# Editing a nanobody against MCUb

Our target is MCUb, a regulatory subunit of the mitochondrial calcium uniporter, in a mammalian sequence that may cover just one domain. The site combines a short helix with the loops around it.

Target sequence: QVLCVKLCESLKCYQAHLYSTVAPPDEVTVSYRHGLPLITLTLPSRNERCQFVVKPMLSTVGSFLQDVQNEDKGVKNAAIFTADGSEIATSTLMGFLLMNDFKLVINKITYDVQCP

Starting nanobody: EVQLVESGGGLVQPGGSLRLSCAASGRTDNINSMAWFRQAPGQEREFVAGISLSNGRELYADSVRGRFTNSRDNSKNTLYLQMNSLRAEDTAVYYCAAIVMVRDRRTGTVEFLGYWGQGTLVTVSS

Numbering runs sequentially along each chain, without an antibody scheme. Every structure and effect I describe comes from computation, not experiment.

At the start, the binder's CDR3 lies along the target's loop from E87 to T92 and reaches F96 and M99 in the helix. CDR1 also meets target M99, CDR2 reaches target D101 and C115, and framework residues cover target M57. Each step edits the template, the best design so far, and only an improvement replaces it.

## CDR3 and the target's loop

Here's my read on S52G, T109V and E111D: probably a gain in predicted affinity. In CDR3, valine replaces a polar threonine and lies against target E87 and A89 instead of I88 and A89. The shorter D111 moves its hydrogen bond from target S91 to T92. In CDR2, position 52 gives up a faint contact with target M99. I can't credit any one edit, and all three enter the template.

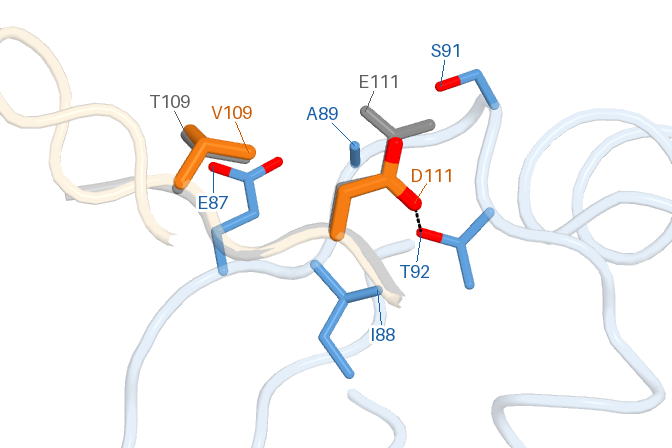
E111D and T109V beside target E87, A89, S91 and T92, with old side chains gray, new ones orange and target residues blue. Dashes in these pictures mark polar contacts in a single prediction; the text goes by what most predictions agree on, which may be fewer bonds.

## CDR2, CDR3 and the helix

What happens to predicted binding with E58D and I99P is that it goes down sharply. The binder's I99, in CDR3, rests against both target F96 and M99, while proline keeps only F96. Proline also constrains the backbone, which may add to the cost. Position 58 in CDR2 loses only a glancing contact with target P116.

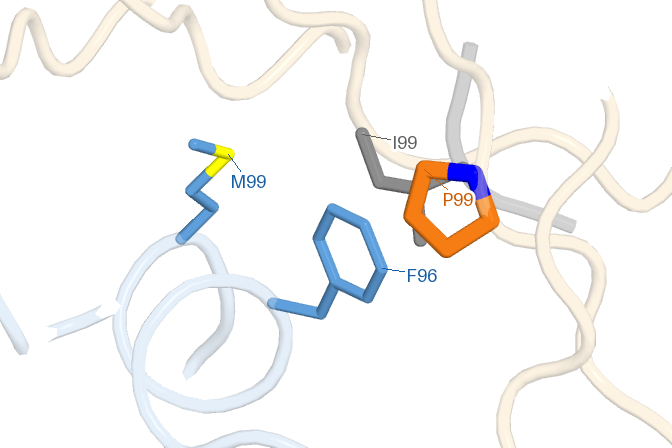
I99P beside target F96 and M99.

In the E58Y, L59G and V110L variant, the modelled bond with the target is far weaker than in the template. No reliable binding arrangement emerges, so I can only describe what is disturbed. The binder's L59 covers target M99 and C115, and glycine has no side chain to do that. Binder V110 hydrogen-bonds backbone to backbone with target E87 and A89, an extended pairing that valine generally suits better than leucine.

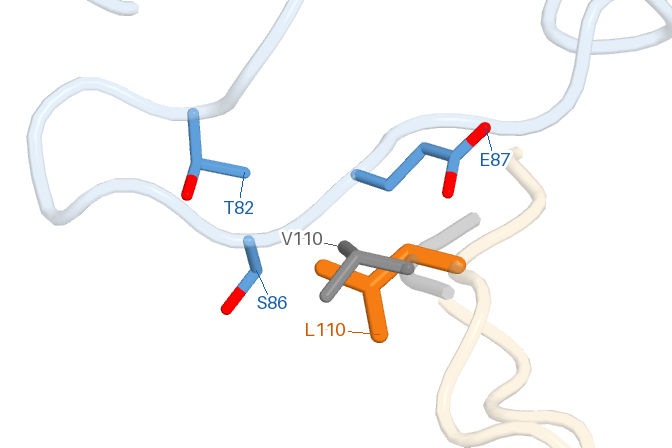
V110L beside target T82, S86 and E87.

My read on G50P and R57L, both in CDR2, is probably a large loss in predicted affinity. Leucine cannot keep the salt bridge from binder R57 to target D101, and finds no steady partner. Proline replaces a glycine that grazes target M99 and may distort the backbone, since binder L59 also loses target M99 and C115.

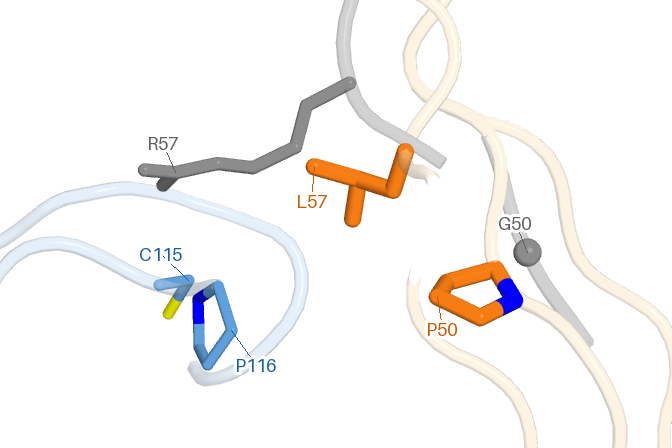
R57L and G50P near target C115 and P116, with the old binder laid onto the new pose.

With L59D, I99T and G114M, predicted binding goes down steeply, and the model cannot place the binder with confidence. Two greasy side chains that cover target M99 become charged or polar, plausibly a poor match for methionine. Meanwhile, CDR3 position 114 gains bulk where glycine just brushes target F96.

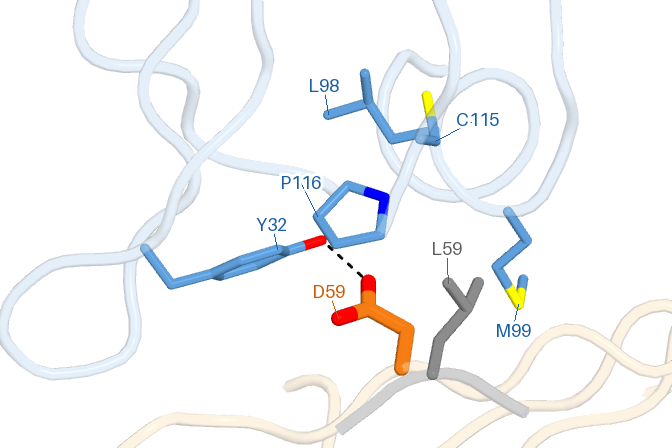
L59D beside target L98, M99 and C115.

In the I99F and V109I variant, the modelled bond is stronger than in the template. The binder's F99 meets target F96, aromatic against aromatic, and lets go of target M99. Binder I109 keeps target E87 and A89 with a slightly larger side chain. The whole binder shifts: its F47 gains target M57, its L59 gains target P56 and G95, and its E44 loses a salt bridge to target K55. That new nonpolar contact may explain the gain. Both edits are carried forward.

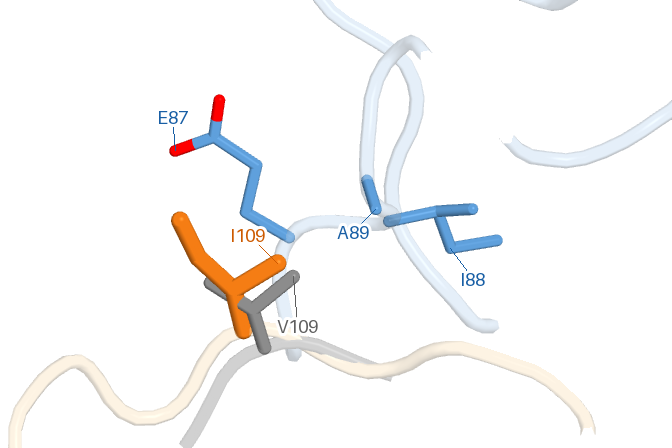
V109I beside target E87, I88 and A89.

## Around target M99 and E87

Here's my read on G52V and I109R: probably a large loss in predicted affinity. Arginine adds a salt bridge to target E87, while valine, like glycine, only skims target M99. But the binder moves again, regaining the bridge to target K55 and giving up those new contacts with target M57, P56 and G95. Salt bridges seem a poor trade for that packing.

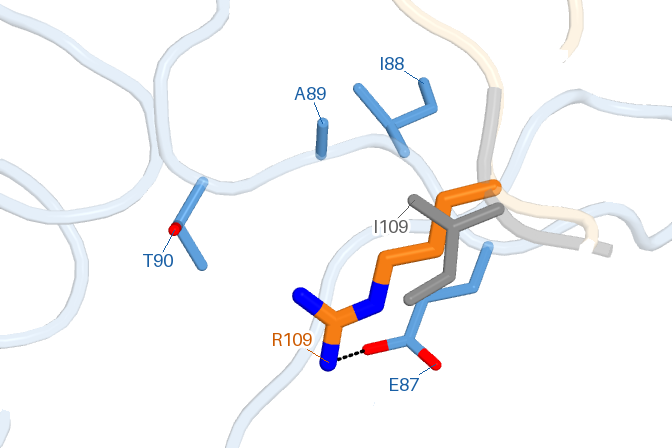
I109R beside target E87 and A89.

What happens to predicted binding with S33T, G50H and G52S is that it falls a long way. In CDR1, threonine keeps serine's contact with target M99. Histidine at 50 now presses on that methionine too, while serine at 52 has no stable partner. Binder L59 loses target G95 and M99, so I suspect crowding where the two glycines left room.

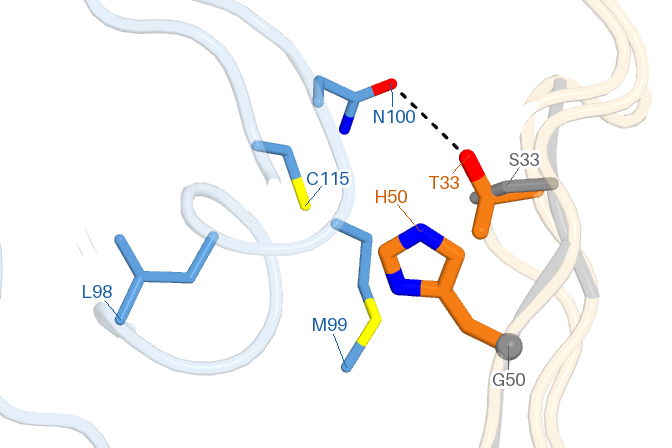
G50H and S33T near target M99 and N100, with the old binder laid onto the new pose.

## The CDR3 stretch from 109 to 112

In the V110D and F112L variant, the computed bond is much weaker than in the template, with no trustworthy placement of the binder. Aspartate puts a negative charge on the segment that pairs with the backbone of target E87, itself acidic. Leucine removes the ring that lies against target T92 and F96. Either could be responsible.

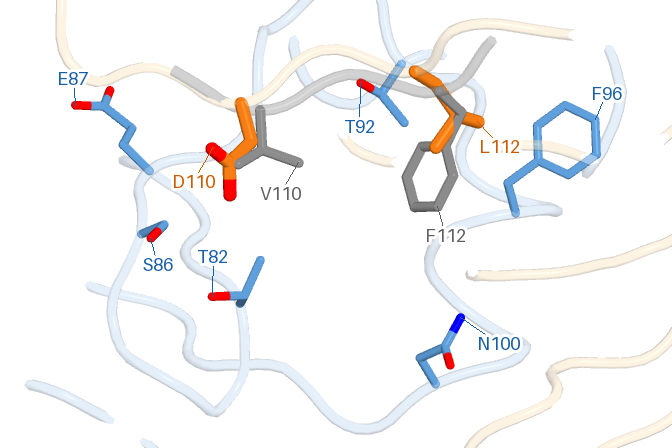
V110D and F112L beside target T82, E87, T92 and F96.

My read on S54R, N55V and F112G is probably a heavy loss in predicted affinity. In CDR2, position 54 loses its hydrogen bond to target N100, and position 55 its light contacts nearby. Glycine at 112 makes a backbone hydrogen bond to target T92 but cannot cover T92 and F96 as the ring does. The binder shifts, again losing the contacts from its F47 and L59 to target M57, P56 and G95.

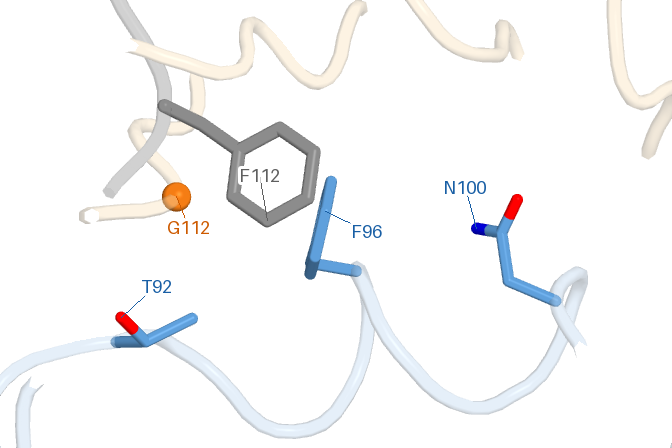
F112G beside target T92, F96 and N100.

## The polar edges of the site

With R57Y, R103K and I109E, predicted binding goes down markedly. Tyrosine makes plenty of contact, but replaces the salt bridge to target D101 with a hydrogen bond. In CDR3, lysine loses arginine's hydrogen bond to target S86. Glutamate at 109 sits close to target E87, like charge against like, which is an obvious suspect.

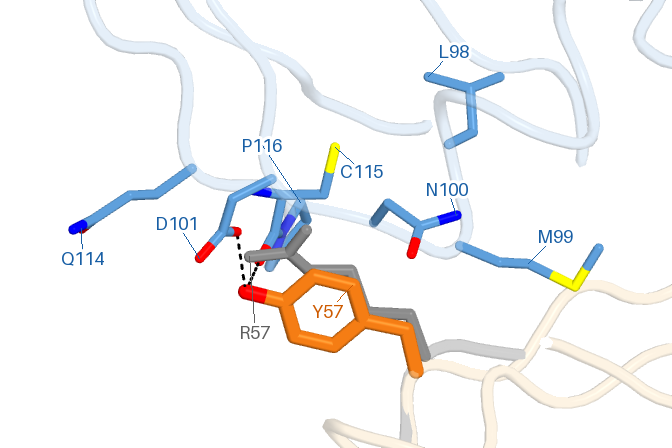
R57Y beside target M99, N100, D101 and C115.

In the S33K, F99Q and R103Y variant, the modelled bond is far weaker than in the template. Binder K33 and Q99 add hydrogen bonds to the backbone of target M99 and F96, respectively. However, the aromatic pairing with target F96 is gone, Y103 loses the bond to target S86, and the binder shifts, taking its L59 off target P56 and G95. Polar groups seem a poor substitute on this greasy helix.

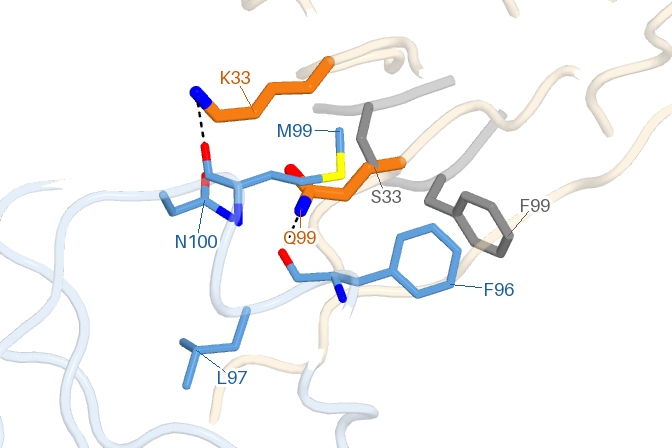
S33K and F99Q beside target F96, M99 and N100.

## CDR1 and its neighbours

Here's my read on S33L and M101L: probably a gain in predicted affinity. Serine at 33 contacts only target M99, whereas leucine spans both F96 and M99, nonpolar against nonpolar. CDR3 position 101 stays marginal, brushing target T82, and binder V110 gains target S86 and I88. L33 is the likelier contributor, though it isn't tested alone. Both edits join the template.

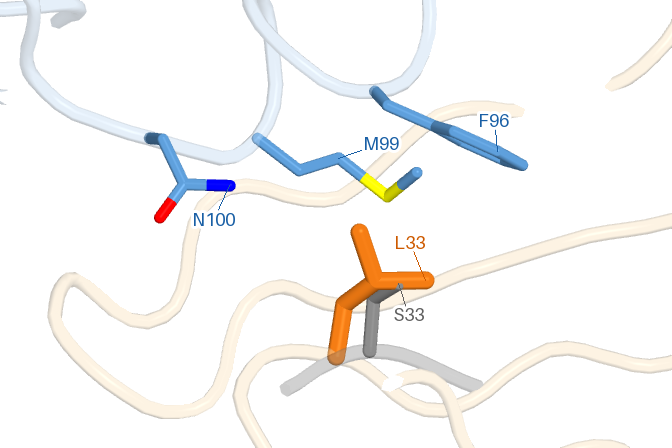
S33L beside target F96, M99 and N100.

What happens to predicted binding with L33S and G52N is that it drops sharply. Back as serine, position 33 loses target F96 and hardly reaches M99. Asparagine at 52 adds hydrogen bonds to target N100 and the M99 backbone, while binder N55 loses its bond to target D101. The new bonds apparently cannot make up for what is lost.

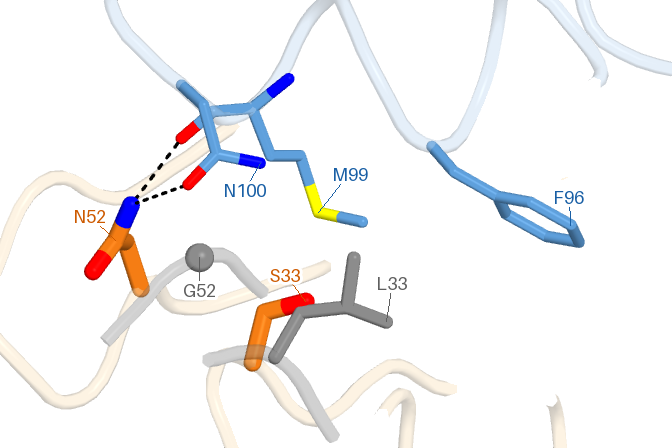
L33S and G52N beside target F96, M99 and N100.

In the S54H, I109K and F112V variant, the computed bond is much weaker than in the template. Lysine forms a salt bridge with target E87, as arginine does, again without an overall gain. Valine at 112 keeps target F96 but no longer covers T92, and histidine at 54 loses serine's faint contacts with target M99 and N100. The missing ring may matter most.

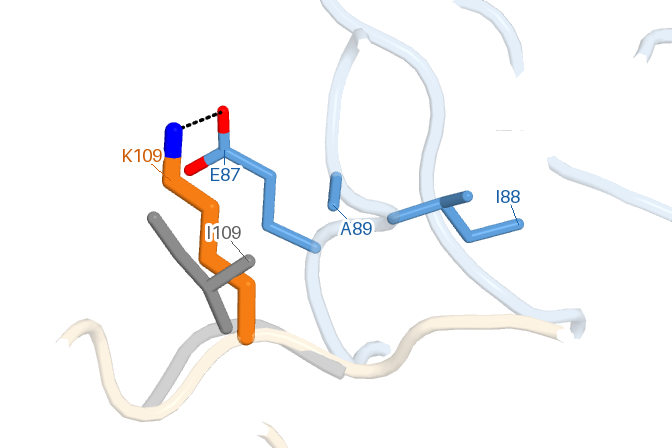
I109K beside target E87, I88 and A89.

My read on L33M, I51V and R57G is probably no real difference in predicted affinity, so the template stays. Methionine covers target F96 and M99 just as leucine does, and CDR2 position 51 remains barely in reach of target M99. Glycine gives up arginine's contact with target M99 and P116, including a hydrogen bond to the P116 backbone. In this template, R57 already lacks the salt bridge to target D101, which may explain the tolerance.

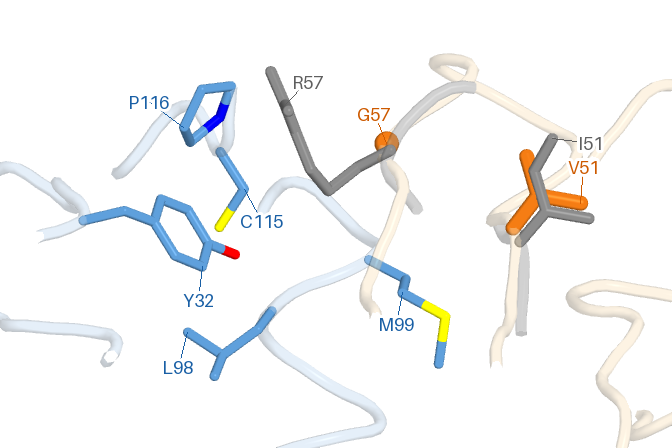
R57G and I51V near target L98, M99, C115 and P116.

## The interface as a whole

The best design carries S33L, S52G, I99F, M101L, T109I and E111D. It is predicted to bind far better than the start, with a confidently modelled interface.

Final sequence: EVQLVESGGGLVQPGGSLRLSCAASGRTDNINLMAWFRQAPGQEREFVAGIGLSNGRELYADSVRGRFTNSRDNSKNTLYLQMNSLRAEDTAVYYCAAFVLVRDRRTGIVDFLGYWGQGTLVTVSS

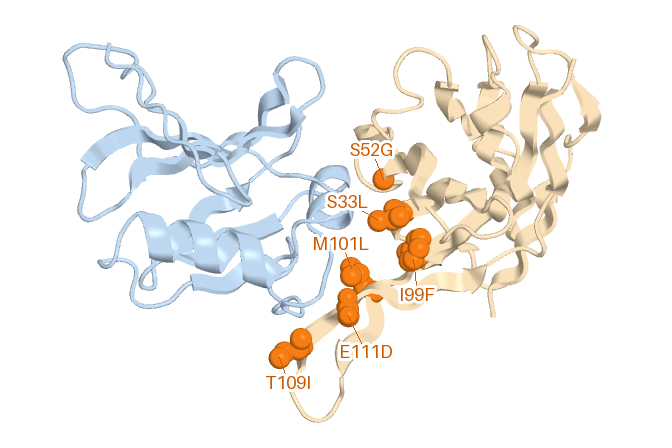
The final complex, target pale blue and binder pale orange, with side chains that differ from the start as orange spheres.

So what does this target want? The predictions favor nonpolar cover for its F96 and M99: leucine or methionine at binder position 33, and phenylalanine at 99 and 112. They also favor binder L59 against target P56, G95 and M99, and binder F47 against target M57.

Along the target's loop, they favor an uncharged, branched residue at binder position 109, valine at 110 for the backbone pairing, and aspartate at 111 bonding to target T92. At the rim, binder N32 and N55 supply hydrogen bonds to target N100 and D101, while R57 looks dispensable in this final setting.

Because the edits come in groups, the cautions are inferences. The predictions argue against adding side chains to binder glycines 50 and 52, putting either charge at 109, shrinking 59 or 112, and trading nonpolar contact on the helix for extra hydrogen bonds.